# A minibinder against sporulation thiol-disulfide oxidoreductase A

The target is sporulation thiol-disulfide oxidoreductase A from Bacteroidota, or possibly one domain of it. The binder is a 69-residue helical miniprotein.

Target sequence: MKKLIILALLLVNIYAYSQNNLPSVNIFDLNGNIFNTDSIHNNGKPVIISFWATWCKPCIQELNAISDVYEEWQANTGVKLYAISIDDQRTSATVAGFVKGKNWPFIILKDTNQELKRLLGINNIPYVIILDSNRHIVWTHTSYSMGSEEEIINKVNEILNIKAE

Starting binder: MTPEEREKRRRYYARRVEEAKKELEVREQLIREAKAAGDDEEYAKALEQYNITEKGYEMFLAKLLALMQ

Modelled complex:
Amino acid sequence: MKKLIILALLLVNIYAYSQNNLPSVNIFDLNGNIFNTDSIHNNGKPVIISFWATWCKPCIQELNAISDVYEEWQANTGVKLYAISIDDQRTSATVAGFVKGKNWPFIILKDTNQELKRLLGINNIPYVIILDSNRHIVWTHTSYSMGSEEEIINKVNEILNIKAE
Amino acid sequence: MTPEEREKRRRYYARRVEEAKKELEVREQLIREAKAAGDDEEYAKALEQYNITEKGYEMFLAKLLALMQ
Repeated sequence: MKKLIILALLLVNIYAYSQNNLPSVNIFDLNGNIFNTDSIHNNGKPVIISFWATWCKPCIQELNAISDVYEEWQANTGVKLYAISIDDQRTSATVAGFVKGKNWPFIILKDTNQELKRLLGINNIPYVIILDSNRHIVWTHTSYSMGSEEEIINKVNEILNIKAE
Repeated sequence: MTPEEREKRRRYYARRVEEAKKELEVREQLIREAKAAGDDEEYAKALEQYNITEKGYEMFLAKLLALMQ
């Protein structure tokens, strides 16, 4: 009886961690080099992951809005944003030039085969994931409307126990 | 908060308030167009998007007003 209870508690814990972890897959940096998602980190501080594409107007509106406030966000929280393009083989080559033209301060990666998108069950972009200090997925959000980027920083502050201003 | 930081945030939220006002005007036009077309589904969507944008406007305005006190 005690061994069955201990096993059941272990299975619940393993399942919970599996559901909340970022999948380990190889994607690409802007130079086309392999980048494994295990390397997405921020030294124990929160991470924002934003899934976007060059053809996604609301994604670009969101990232532009965040770009306007990102320096302040980093100064207050130490947060790091990875912007992961889901542009496929047909448009992936335009991503580097597109980002250069935007002067975005984010780390840009490419999920050209859309394997990370698929493993996370992402159907629509924009899609935002927040990782906590242990790299667990603690918040997700889809779509964008004016001002909804404030929800992202509010969640980051909540993770860090920083009161909203 | 330093006076310089406060003024930077005030300018930021003032700009976001004006952007939200302009977007609300666009959303109002979309509502009028959907109603004129008799498209009930598009009317409901346009109204929902207007209400979401209005919440963003109210949030930016509240933050701006708090910095002016």

The target's site is strongly acidic. Its helices contribute A65, D68, V69, E71, E72, E149 and E150, and its loops contribute Y144, S145, M146, G147 and E165.

Nothing here is measured in the lab: every structure and every effect comes from a computational prediction. Each round mutates the best binder so far, called the template, and is judged against it.

## Helix 1 and the acidic patch

Round 1 logs Y12→W. Predicted affinity for the target: much worse. In binder helix 1, Y12 rests against target V69, but with tryptophan there is no reliable bound structure. The larger ring may fit poorly among the surrounding carboxylates. The template keeps Y12.

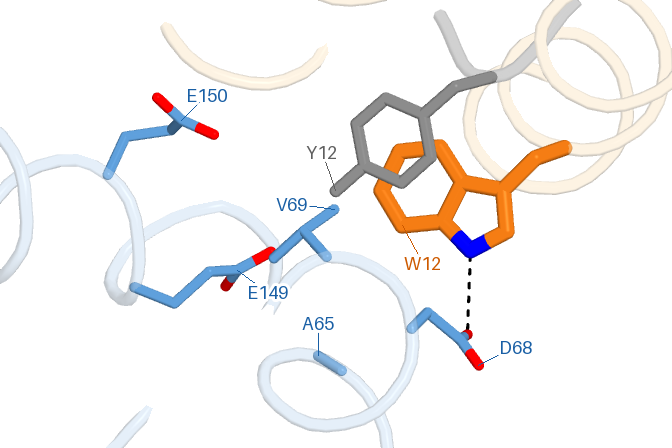
Y12→W near target A65, D68, V69, E149 and E150, with the old side chain gray, the new one orange and target residues blue. Throughout, dashed lines are the polar contacts of just the one model drawn; the description keeps to bonds found in a majority of the models.

With Y12→R + A66→R in round 2, predicted binding improves. Binder R12 still lies against V69, and it also packs against target D68, hydrogen-bonds to its backbone and forms salt bridges with D68 and E72. Position 66, in helix 2, makes no lasting contact before or after.

Elsewhere, binder K8 gains a salt bridge to target E71, and R16 reaches D68 and the A65 backbone. Binder E19 and K63 lose their contacts with M146 and the E165 backbone, respectively. R12 looks like the main contributor, though R66 also adds favorable charge and neither is tested alone. Both enter the template.

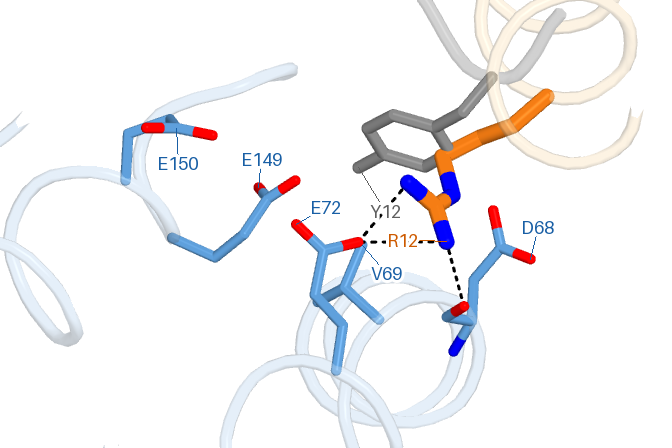
Y12→R with target D68, V69, E72, E149 and E150.

Carrying K8→E in round 3, the binder is expected to attach far less firmly. K8 pairs with target E71, whereas the mutant has no dependable pose. Reversing the charge probably turns attraction into repulsion, so K8 stays.

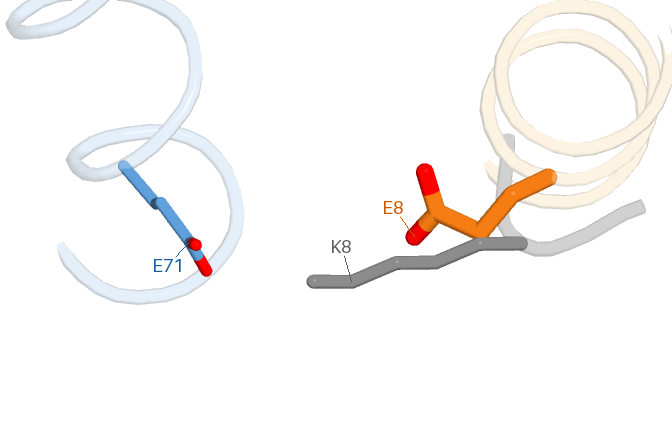
K8→E beside target E71.

If the binder is given R15→Y, as in round 4, it is predicted to bind much worse. R15 forms a salt bridge with target D68, which neutral tyrosine cannot replace, and the mutant's placement becomes uncertain. R15 stays.

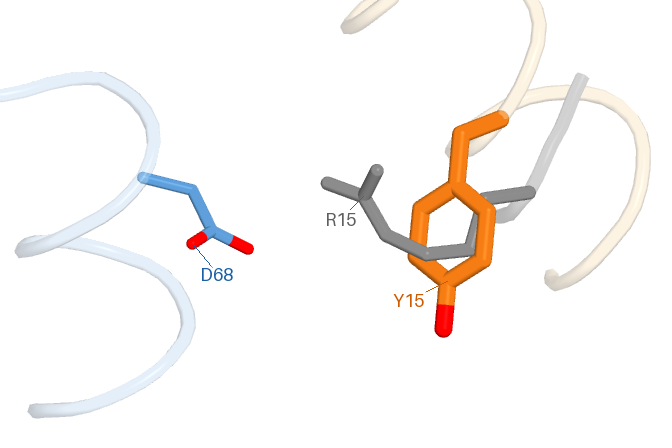
R15→Y beside target D68.

## Across the two-helix face

Round 5 logs E19→Y + G56→F. Computed affinity: much worse. Binder E19 in helix 1 and G56 in helix 2 only graze target M146, and with both rings added no convincing complex emerges. Crowding against the loop is plausible, but either mutation could be responsible. Neither is kept.

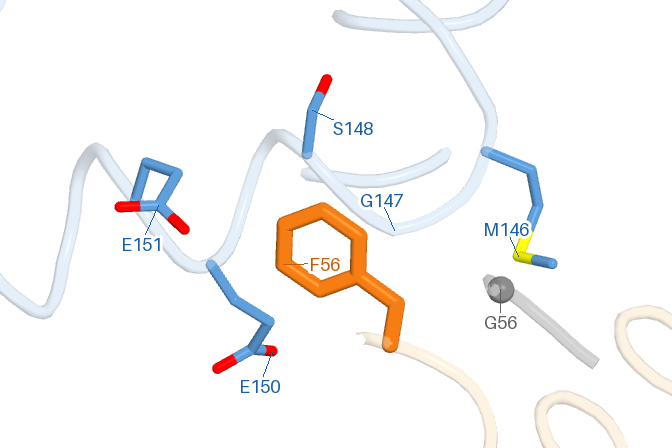
G56→F near target M146, G147, S148, E150 and E151.

With R12→W + F60→I in round 6, modelled binding weakens sharply, leaving no trustworthy pose. Tryptophan cannot make R12's salt bridges to target D68 and E72, and isoleucine removes the ring that covers M146 and G147. Round 1 already counts against W12, so the cost of I60 remains unknown. The template is unchanged.

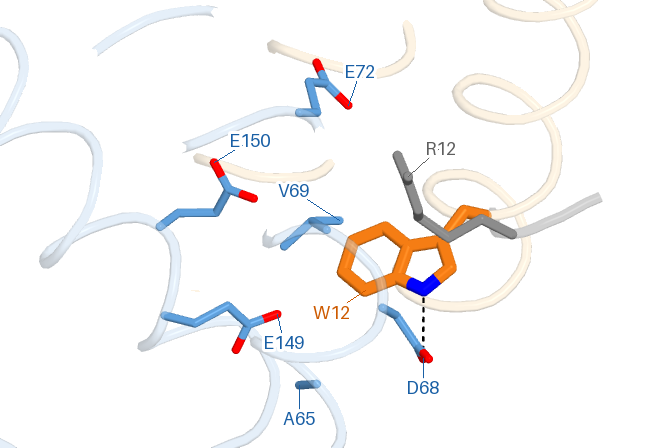
R12→W among target A65, D68, V69, E72, E149 and E150.

Carrying Y13→R + R16→A in round 7, the binder is predicted to attach much less firmly. In the template, Y13 skims target E150, while R16 bridges D68 and E149 and hydrogen-bonds to the A65 backbone. The mutant cannot be placed reliably. Its net charge is the same, which suggests that the location of a charge matters, although losing Y13 may also hurt. Both mutations are dropped.

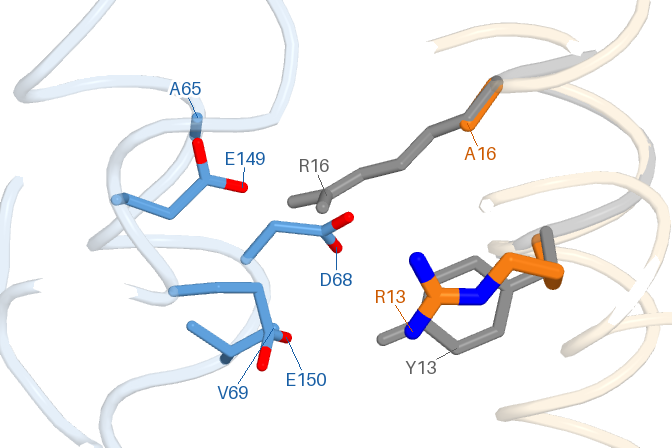
R16→A + Y13→R, laid onto the template's pose, with target A65, D68, V69, E149 and E150.

Given K8→R + Y13→F in round 8, the binder will likely bind far worse, according to the prediction. No credible pose remains, although R8 could in principle still pair with target E71 and F13 loses only a hydroxyl from a residue that brushes E150. The contacts do not explain so large a drop. K8 and Y13 stay.

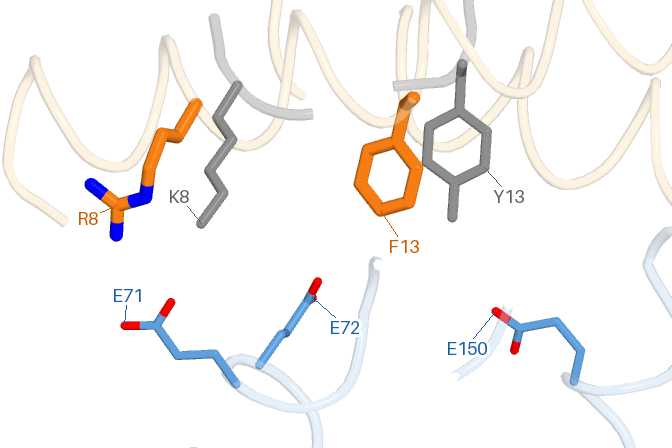
K8→R + Y13→F with target E71, E72 and E150.

## Helix 2 beside the M146 loop

Round 9 logs I52→S. Predicted affinity: improved. Binder I52 lightly touches target S145, and serine lightly touches both S145 and M146. Meanwhile, binder R12 and R16 lose their salt bridges to D68, and R16 loses its bond to A65. A small polar residue may suit the edge of the loop, but the contacts offer no clear reason for the gain. S52 joins the template.

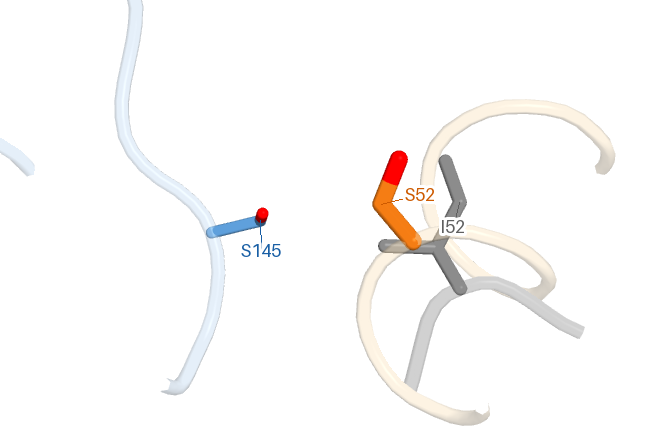
I52→S beside target S145.

With G56→A + L67→A in round 10, computed binding improves. Where glycine only grazes target M146, alanine packs against it. Position 67 has no stable contact in either form. Binder E23 also settles against M146, and R12 gains a salt bridge and a backbone hydrogen bond to D68.

The added methyl may fill a gap too small for the phenylalanine of round 5, and alanine favors helices more than glycine does. The two mutations are not tested separately, and both are carried forward.

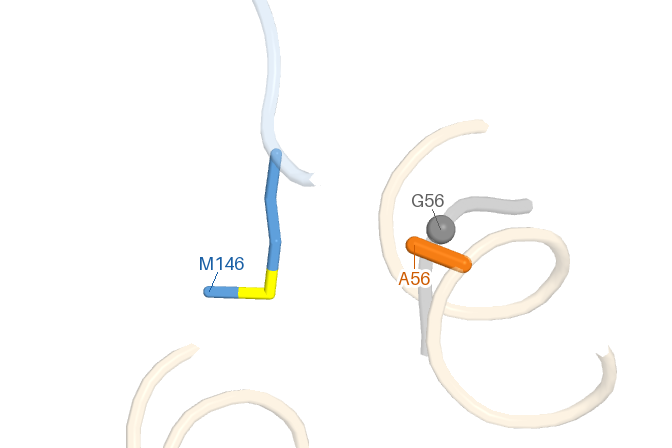
G56→A beside target M146.

Carrying K55→E in round 11, the binder is expected to attach about as firmly as before. Neither side chain holds a contact with the target, which probably explains why this charge reversal is tolerated when K8→E is not. The template keeps K55.

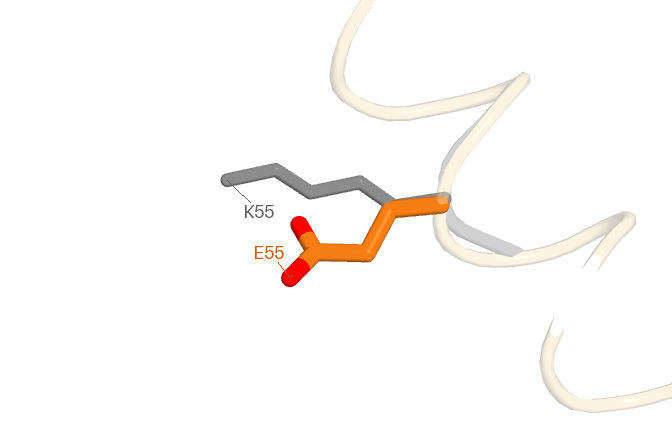
K55→E, with no target residue close enough to draw.

## Salt bridges and the outer surface

If the binder is given R16→K + K63→Y, as in round 12, it is predicted to bind worse. Position 16 switches its salt bridge from target E149 to D68. In helix 2, position 63 trades a salt bridge with E150 for a hydrogen bond, and binder R9 loses its link to E165. Weaker charge pairing with E149 and E150 is a plausible cause, though the mutations' shares are unknown. Neither is kept.

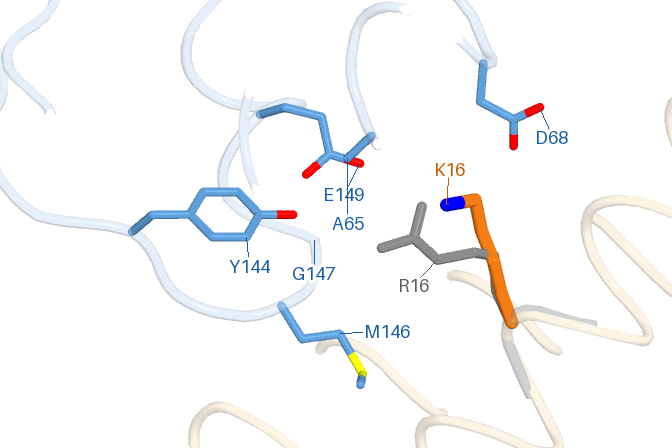
R16→K near target A65, D68, Y144, M146, G147 and E149.

Round 13 logs K22→E + K55→E. Modelled affinity: about the same. Neither binder position engages the target before or after, so added negative charge appears tolerable away from the contact face. The template does not change.

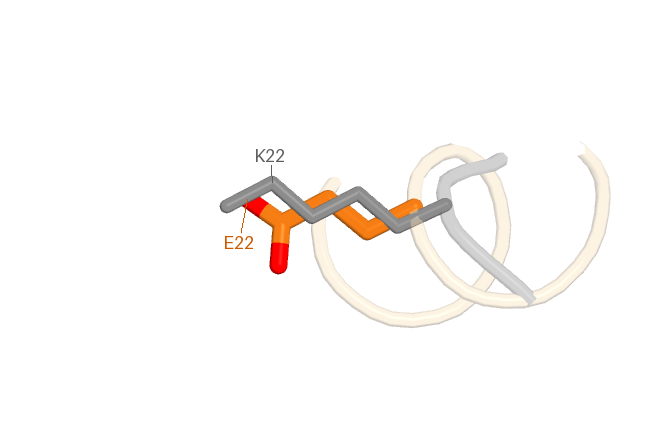
K22→E, with no target residue within drawing range.

With R16→L + R66→L in round 14, predicted binding weakens greatly. Binder R16's salt bridge to target E149 disappears, as does R66's faint contact with E165, and neither leucine finds a steady partner. R12 also loses its packing and salt bridge with D68. Every replacement of R16 accompanies a decline, which points to its importance, but each comes with a second mutation. Both arginines stay.

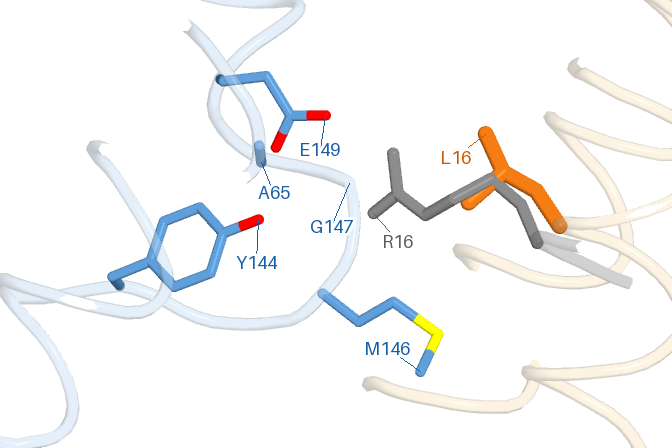
R16→L near target A65, Y144, M146, G147 and E149.

Carrying R9→S + A20→W in round 15, the binder is expected to attach far less firmly. In helix 1, R9 bridges target E72 and E165, and A20 just reaches M146. The mutant has no dependable bound arrangement. Lost charge pairing, crowding by tryptophan or both could account for this. Neither mutation is kept.

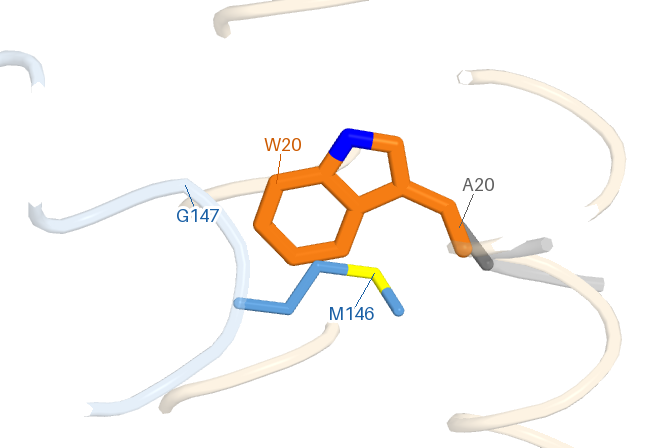
A20→W, laid onto the template's pose, with target M146 and G147.

Given D40→E in round 16, the binder is predicted to bind much as before. This helix 2 position makes no lasting target contact with either residue, and its charge is conserved. D40 stays.

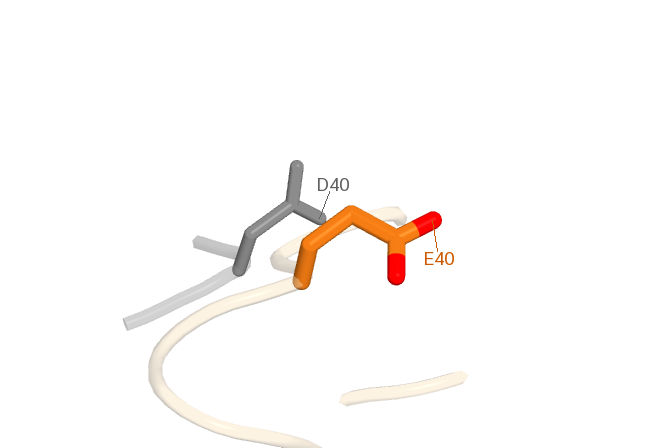
D40→E, with no target residue near enough to show.

## The assembled complex

The best design is the template from round 10, carrying Y12→R + I52→S + G56→A + A66→R + L67→A. It is predicted to bind far better than the starting binder, and its interface is modelled with confidence.

Final binder: MTPEEREKRRRRYARRVEEAKKELEVREQLIREAKAAGDDEEYAKALEQYNSTEKAYEMFLAKLLRAMQ

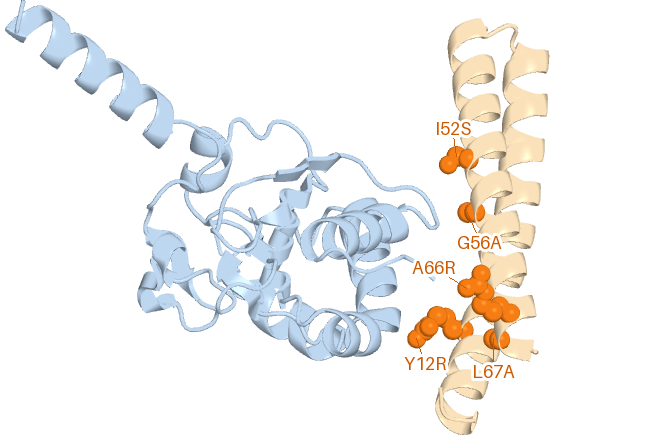
The whole final complex, with the target pale blue, the binder pale orange and side chains that differ from the start as orange spheres.

## What the target wants

The predictions favor positive side chains placed directly opposite the target's carboxylates. On binder helix 1, K8 meets E71, R9 meets E72 and E165, R15 meets D68, and R16 meets E149. R12 pairs with D68 and E72 while packing against V69. On helix 2, K63 meets E150.

The target's loop appears to want close packing. Binder E23, A56 and F60 lie against M146, F60 and M59 cover G147, and M59 also rests on E150. Small residues are favored beside this loop: serine at 52 and, with less direct evidence, alanine at 56.

The predictions argue against a negative charge at binder position 8, tryptophan at 12 and tyrosine at 15. Paired mutations also caution against replacing R9, Y13 or R16, or adding large rings at 19, 20 and 56. The changes tried at 22, 40 and 55, away from the interface, make little predicted difference.